How does a binder grip a surface where charged side chains stand among greasy ones? Covering nonpolar atoms is usually favorable, but covering a charge strips away its water, a cost that a polar partner must repay. Our target, a nuclear transport factor 2 family protein from Glutamicibacter, poses this problem across a patch of helices and strands.

Target sequence: MQVDIPGNCGNAPRHQIIIGIIEALHAKDLQALHERCAEDVRWEIAGSGKITGFEAIAQWAKSGTPTDSLKFSSVLTHGKEGSVDGICTDDSGASTHFSHVFQFASAGKNAKLKAVRSYFIPAAS

Starting nanobody (VHH) sequence: QVQLVESGGGLVQAGGSLRLSCAASGSILSIYVTGWYRQAPGKQRELVATIFSDGDTFYADSVKGRFTISRDNAKNTVYLQMNSLKPEDTAVYYCRHLDFYGNTAVAYWGQGTQVTVSS

Structure prediction before any mutation:
Amino acid sequence: MQVDIPGNCGNAPRHQIIIGIIEALHAKDLQALHERCAEDVRWEIAGSGKITGFEAIAQWAKSGTPTDSLKFSSVLTHGKEGSVDGICTDDSGASTHFSHVFQFASAGKNAKLKAVRSYFIPAAS
Amino acid sequence: QVQLVESGGGLVQAGGSLRLSCAASGSILSIYVTGWYRQAPGKQRELVATIFSDGDTFYADSVKGRFTISRDNAKNTVYLQMNSLKPEDTAVYYCRHLDFYGNTAVAYWGQGTQVTVSS
Repeated sequence: MQVDIPGNCGNAPRHQIIIGIIEALHAKDLQALHERCAEDVRWEIAGSGKITGFEAIAQWAKSGTPTDSLKFSSVLTHGKEGSVDGICTDDSGASTHFSHVFQFASAGKNAKLKAVRSYFIPAAS
Repeated sequence: QVQLVESGGGLVQAGGSLRLSCAASGSILSIYVTGWYRQAPGKQRELVATIFSDGDTFYADSVKGRFTISRDNAKNTVYLQMNSLKPEDTAVYYCRHLDFYGNTAVAYWGQGTQVTVSS
């Protein structure tokens, strides 16, 4: 999987954390996801539903098509919140625009992920 | 409805082995995920191992290489083989089934089985 991060971000610790969570999701790196998630983590997928708990999120991640490329456009953090947006392309060549909004348990760099709200919009073909 | 019955807990010396079983009864969907959790006195419940719907597995770092989760679909039973047990593994062990209805998951918990590892 190829990952492309804007050159003017990714050096701040919390930026690397939220990029890493999305990389782990697409790479299906369950160990990395488990290390970042609170036990009661919630992942809302706008227009689709809510997934609660690490194992349910891991099962959801495993059901996704393999990702060939993951390109981040914006990476923003403030306090215990953060956001990313970008575009991903699967192994069939289909592209999806994404946006994720993150909430952590606290502002500390070791805080666990409590919630994510995600927006996925298929790209025009 | 799913009912879960755990068995196989007990007292064992450090370095020993136990096999836990989680037998499921009732209406079980073809897509389900089973996890083993443990809770030691004064600690939060923690995930130990998971077997996913495709048979893939996940292990917490503290048990990796020592514990093995497996599933027998004919018996609707999930096993946790625990080898090289340490006193730190002493806890109540719970199994949990997640049944999926589309993107919605329903959780079923067992009542727990005590594992005690003496030094």

All structures and binding outcomes here are computational estimates, and none has been measured. Numbering runs sequentially along each chain and follows no antibody scheme. Each candidate is made from the working design, the best so far, and compared with it. Its changes carry forward only if it ranks higher, and an arrow always marks a binder residue.

What does a larger ring do in Phe52→Trp? This CDR2 phenylalanine lies against the target's Leu30, Ala58, Gln59 and Lys62.

Prediction: The candidate ranks lower. Tryptophan keeps those neighbors and hydrogen-bonds to the backbone of target Glu55. Binder Ile31 now reaches target Gln59, but binder Val33 loses contact with that glutamine and Ser53 loses its hydrogen bonds to it. The extra bulk may disturb more than the new bond repays.

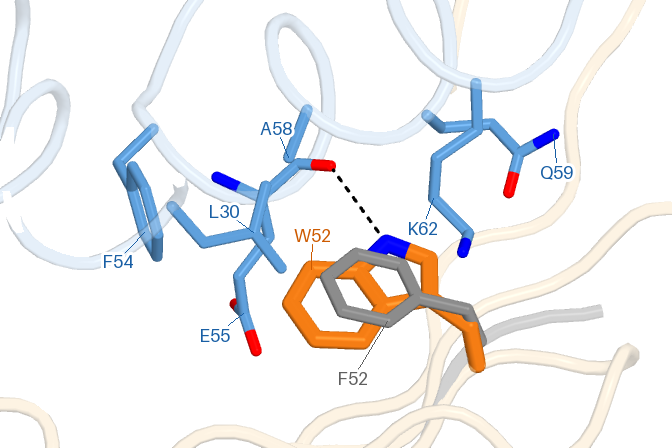
Phe52→Trp, with the old side chain gray, the new one orange, and target Leu30, Phe54, Glu55, Ala58, Gln59 and Lys62 blue. Only one of the repeated predictions is pictured each time, with dashes for its possible hydrogen bonds; the description keeps to bonds found in a majority of the models.

What follows from Asp54→Ser, given that this CDR2 aspartate forms a salt bridge with target Lys62?

Prediction: The calculation strongly disfavors it and finds no reliable bound arrangement. Serine is short and neutral, so the likely cause is the lost charge pairing, even though binder Asp56 remains available to that lysine.

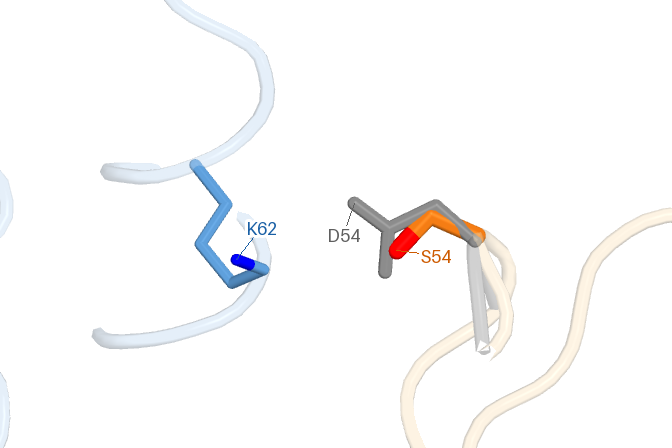
Asp54→Ser beside target Lys62.

How about Thr34→Met, at a CDR1 position that only grazes target Glu55?

Prediction: By the model, this candidate is far less likely to bind, and its placement is uncertain. So faint an original contact does not explain so large a drop.

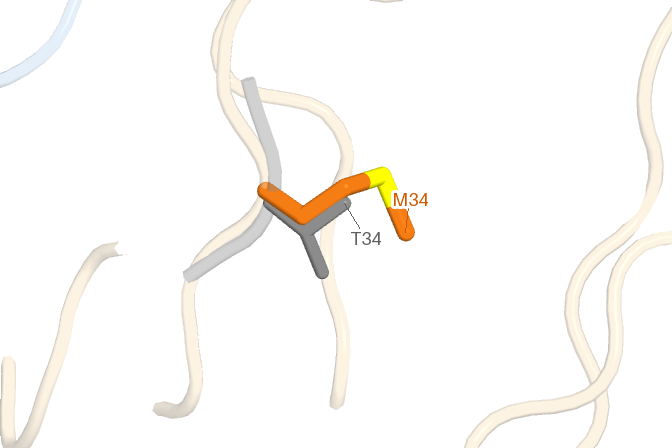
Thr34→Met overlaid on the earlier design's pose, with no target residue near enough to draw.

What if Phe52→Ile and Phe100→Ile come together? The first ring meets target Leu30, Ala58, Gln59 and Lys62, while the second, in CDR3, meets Ala56 and Gln59.

Prediction: The pair ranks far lower, with no convincing complex. Isoleucine is nonpolar but lacks a ring's broad face, and it may cover the helix poorly from position 52. Neither change is tested alone, however.

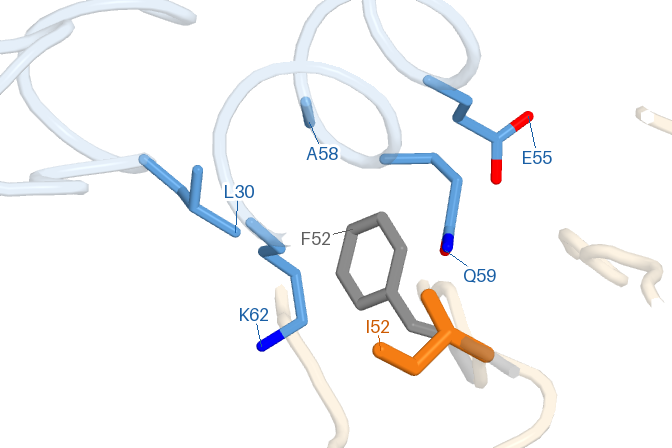
Phe52→Ile overlaid on the earlier pose, with target Leu30, Glu55, Ala58, Gln59 and Lys62.

What does an added hydroxyl do in Phe58→Tyr? This CDR2 ring rests among the target's Leu30, Gln31, His34 and Phe54.

Prediction: The calculation disfavors it. Tyrosine retains those contacts and hydrogen-bonds to target His34, which binder Leu47 now touches too. Perhaps removing water from the hydroxyl costs more than the bond returns.

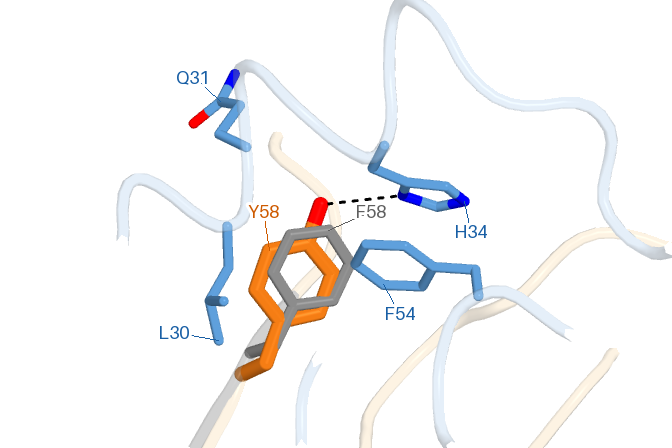
Phe58→Tyr among target Leu30, Gln31, His34 and Phe54.

How does CDR3 fare with Arg96→Lys and Asn103→Tyr? The arginine forms a salt bridge with target Glu55, and the asparagine hydrogen-bonds to target Ser48.

Prediction: This candidate ranks higher and becomes the working design. Lysine preserves the salt bridge, while tyrosine spreads over the target's Ile45, Ser48, Gly49, Ile51 and Trp60. Covering that largely nonpolar patch plausibly supplies the gain, though the effects of the two changes cannot be separated.

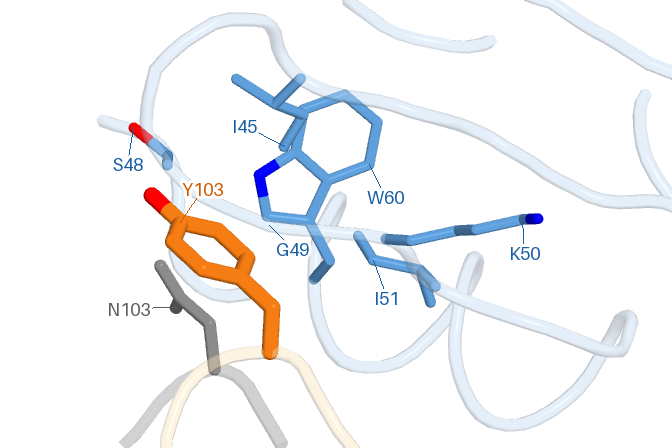
Asn103→Tyr with target Ile45, Ser48, Gly49, Lys50, Ile51 and Trp60.

What happens when Phe52→Ala puts a methyl group where the ring meets target Leu30, Ala58, Gln59 and Lys62?

Prediction: Binding becomes far less likely, by the model, and no dependable placement emerges. Alanine is probably too small to span those residues, leaving a gap against the helices.

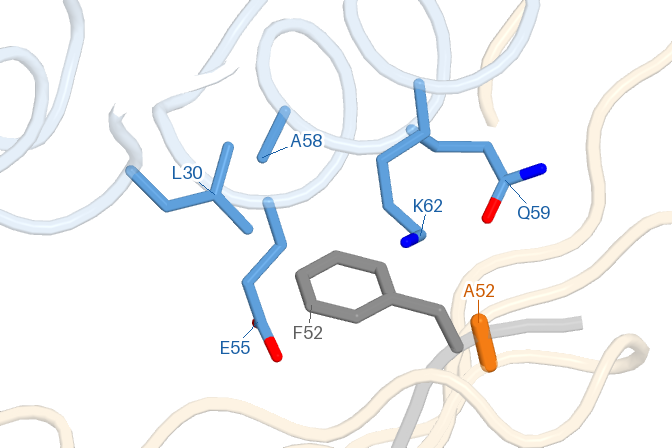
Phe52→Ala overlaid on the earlier pose, near target Leu30, Glu55, Ala58, Gln59 and Lys62.

Where would you place Phe52→Tyr with Thr104→Tyr? The phenylalanine occupies that same helical patch, and the CDR3 threonine just brushes target Lys50.

Prediction: It ranks far lower, without a well-defined complex. A hydroxyl may fit badly at position 52, in keeping with the other replacements there, but the added bulk at 104 could also be responsible.

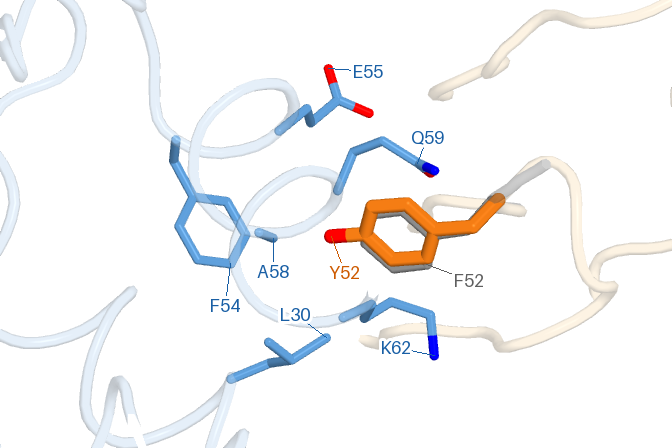
Phe52→Tyr overlaid on the earlier pose, with target Leu30, Phe54, Glu55, Ala58, Gln59 and Lys62.

What comes of Ala105→Ser, at a CDR3 position with no consistent target contact?

Prediction: The calculation favors it, and serine joins the working design. It lightly touches target Thr52 and Ala56, while elsewhere the backbone of binder Tyr59 gains a hydrogen bond to target Gln31. A small polar group may suit this edge, although the benefit could be indirect.

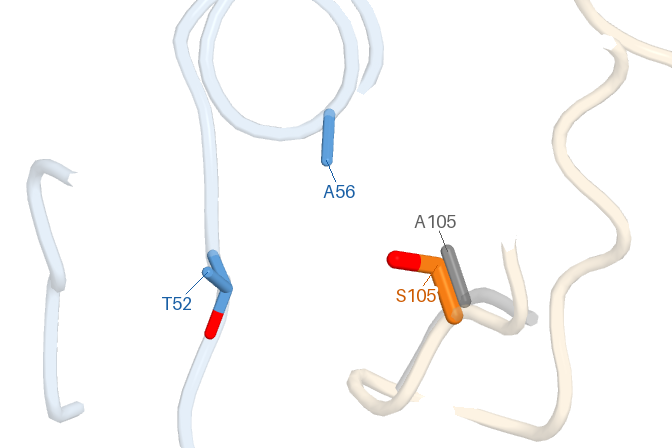
Ala105→Ser near target Thr52 and Ala56.

What should we expect from Leu98→Gly with Phe100→Met? In CDR3, the leucine leans on target Glu55 and Ala56, and the phenylalanine on Ala56 and Gln59.

Prediction: The pair is heavily disfavored by the calculation, which cannot settle on a bound position. Glycine removes a side chain and loosens the backbone, while methionine replaces a rigid ring with a flexible chain. Together they may leave the loop poorly shaped for the helix.

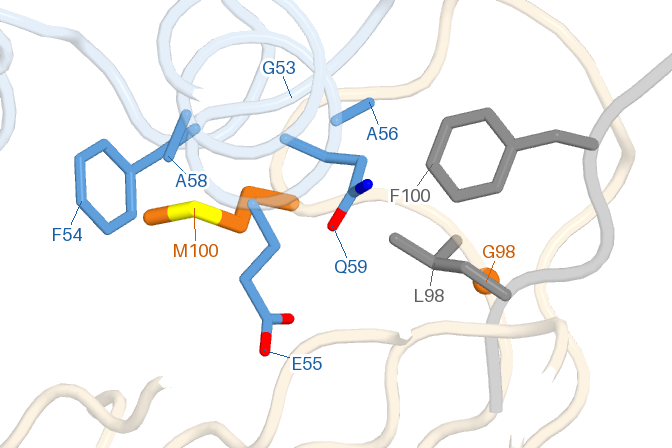
Leu98→Gly and Phe100→Met overlaid on the earlier pose, with target Gly53, Phe54, Glu55, Ala56, Ala58 and Gln59.

And Leu98→Ile, which moves the branch point of the side chain touching target Glu55 and Ala56?

Prediction: The model finds binding more likely, so isoleucine is kept. Its partners are the same, but binder Tyr37 reaches target Glu39, binder Phe52 reaches target Glu55, and binder Tyr103 forms a backbone-to-backbone hydrogen bond with target Lys50. The hydrogen bonds from binder Thr50 to target Glu55 and binder Tyr59 to target Gln31 disappear, as does Tyr103's contact with target Gly49. Branching nearer the backbone may reseat the loop.

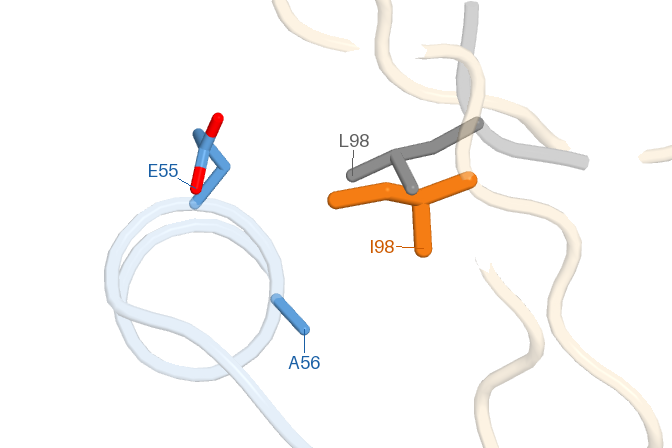
Leu98→Ile beside target Glu55 and Ala56.

How do Leu29→Ser, Thr34→Lys, Phe100→Ile and Ser105→Asn add up? Neither CDR1 residue, 29 or 34, has a steady target partner. In the working design, Phe100 touches target Ile51, Ala56 and Gln59, while Ser105 now touches target Ile51 and hydrogen-bonds with the backbones of Lys50 and Thr52.

Prediction: The combination ranks higher, and all four changes carry forward. Ser29 and Lys34 make no lasting target contact, Ile100 touches only target Ala56, and Asn105 keeps the Thr52 bond while also meeting Ala56. Binder Leu47 and Tyr103 gain target His34 and Gly49 respectively, whereas binder Tyr37 and Ile98 lose target Glu39 and Ala56. These mixed shifts neither explain the gain nor single out a change.

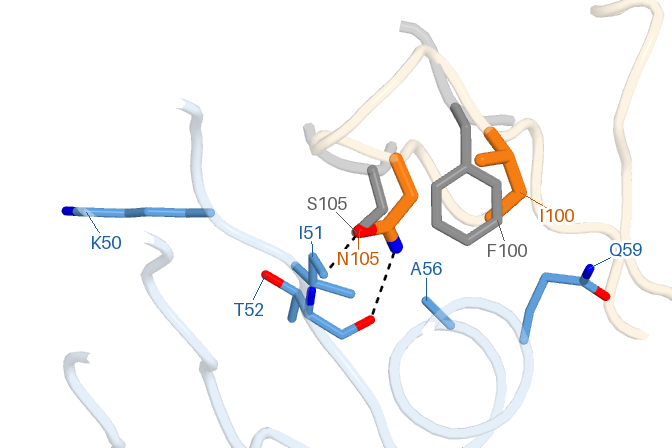
Ser105→Asn and Phe100→Ile with target Lys50, Ile51, Thr52, Ala56 and Gln59.

What about Phe58→Tyr, Tyr103→Val, Thr104→Glu and Asn105→Phe? Phe58 occupies its patch around target His34. Tyr103 covers target Ile45, Ser48, Gly49 and Trp60 and bonds to the Lys50 backbone, Thr104 skims target Gly49 and Lys50, and Asn105 engages target Thr52 and Ala56.

Prediction: The calculation strongly disfavors this set. Tyr58 again bonds to target His34, Val103 reaches only target Ser48, and Glu104 finds no steady partner. Phe105 meets target Ile51, Ala56, Gln59 and Trp60 but gives up the Thr52 bond. Binder Arg45 loses a salt bridge to target Glu39, and binder Thr50 and Phe52 lose target Glu55. Uncovering the patch beneath Tyr103 probably contributes, as may Tyr58, already disfavored alone.

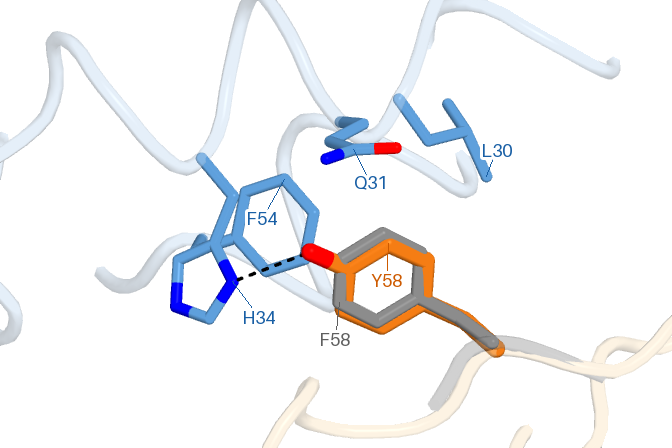
Phe58→Tyr with target Leu30, Gln31, His34 and Phe54.

Where do Phe58→Leu, Tyr59→Asp, Lys96→Pro and Ile98→Thr take us? Phe58 contacts target Leu30, Gln31, His34 and Phe54, and its neighbor Tyr59 grazes that glutamine. Lys96 and Ile98 both touch target Glu55, the lysine pairing with its charge.

Prediction: This candidate ranks far lower and cannot be placed reliably. Proline cannot form the salt bridge and constrains the backbone, while smaller side chains at 58 and 98 offer less nonpolar surface. Any of these could contribute.

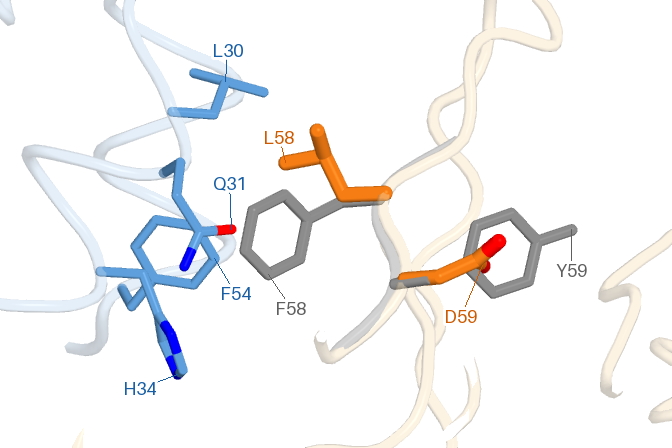
Phe58→Leu and Tyr59→Asp overlaid on the earlier pose, with target Leu30, Gln31, His34 and Phe54.

What does greater polarity do in Val33→Thr with Phe52→His? The CDR1 valine touches target Gln59, and the ring meets target Leu30, Glu55, Ala58, Gln59 and Lys62.

Prediction: By the model, the pair is much less likely to bind, and no trustworthy complex appears. Glutamine and lysine have nonpolar stems beneath their polar tips, so greasy partners may suit them here. The result does not isolate either change.

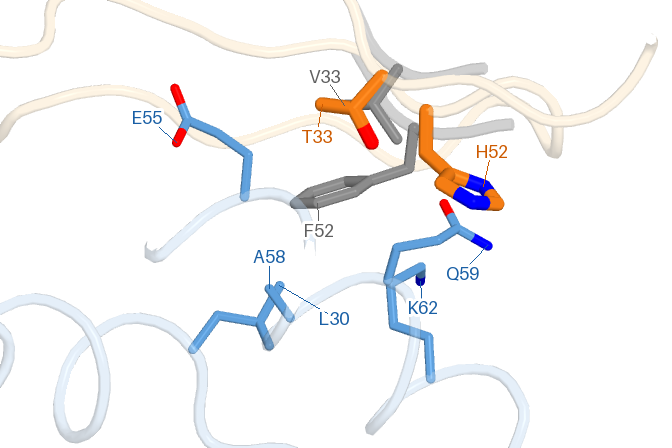
Phe52→His and Val33→Thr overlaid on the earlier pose, with target Leu30, Glu55, Ala58, Gln59 and Lys62.

How does a large ring fare in Thr104→Trp, where threonine lightly touches target Gly49 and Lys50?

Prediction: It ranks about level, and the working design keeps threonine. Tryptophan merely brushes target Lys50, while binder Tyr103 loses target Trp60. The ring apparently finds little to cover.

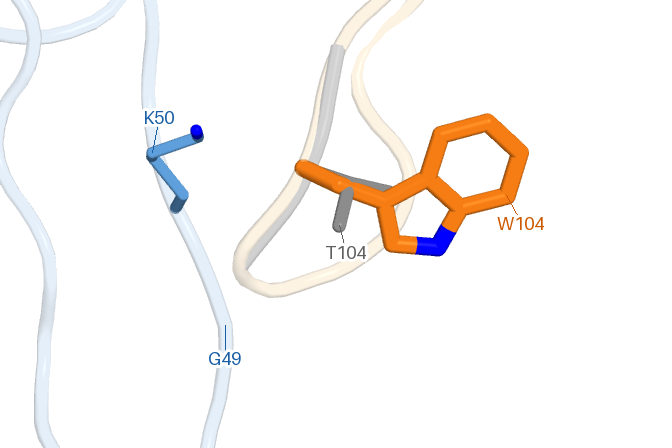
Thr104→Trp near target Gly49 and Lys50.

What results from Phe58→Pro with Ile98→Met? The ring lies against target Leu30, Gln31, His34 and Phe54, and the isoleucine against target Glu55.

Prediction: The pair is sharply disfavored by the calculation, with no credible bound arrangement. Proline probably cannot fill the ring's place and may distort the backbone, though methionine's share remains unknown.

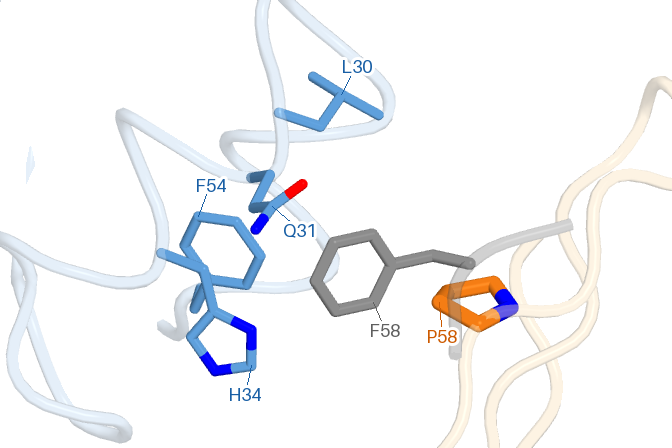
Phe58→Pro overlaid on the earlier pose, with target Leu30, Gln31, His34 and Phe54.

The best design overall carries Leu29→Ser, Thr34→Lys, Arg96→Lys, Leu98→Ile, Phe100→Ile, Asn103→Tyr and Ala105→Asn, the last by way of serine. It ranks far higher than the start, and its interface is predicted with confidence.

Final sequence: QVQLVESGGGLVQAGGSLRLSCAASGSISSIYVKGWYRQAPGKQRELVATIFSDGDTFYADSVKGRFTISRDNAKNTVYLQMNSLKPEDTAVYYCKHIDIYGYTNVAYWGQGTQVTVSS

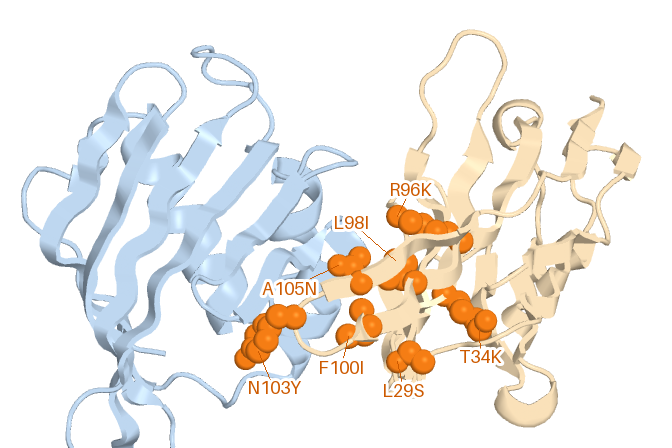
The whole final complex, with the target pale blue, the binder pale orange, and side chains that differ from the start as orange spheres.

So what does this target want? On its helices, the predictions favor phenylalanine at binder positions 52 and 58, with Val33 and Ser53 attending to target Gln59. They favor partners for its charges: binder Asp54 and Asp56 for target Lys62, and a positive side chain at 96, assisted by a hydrogen bond from framework Tyr37, for target Glu55. Framework Arg45 also pairs with target Glu39. Among these charges, only Asp54 is tested alone.

In CDR3, the favored combination places isoleucines at 98 and 100 against target Glu55 and Ala56, tyrosine at 103 over target Ile45 and Trp60, and a small polar residue at 105 beside the backbone of target Thr52. Extra bulk at 104 brings no predicted benefit. The predictions argue against resizing the CDR2 rings or making them more polar, removing the charge at 54, and placing methionine at 34. More tentatively, since those changes come in groups, they also disfavor glycine or proline at the contact positions tried.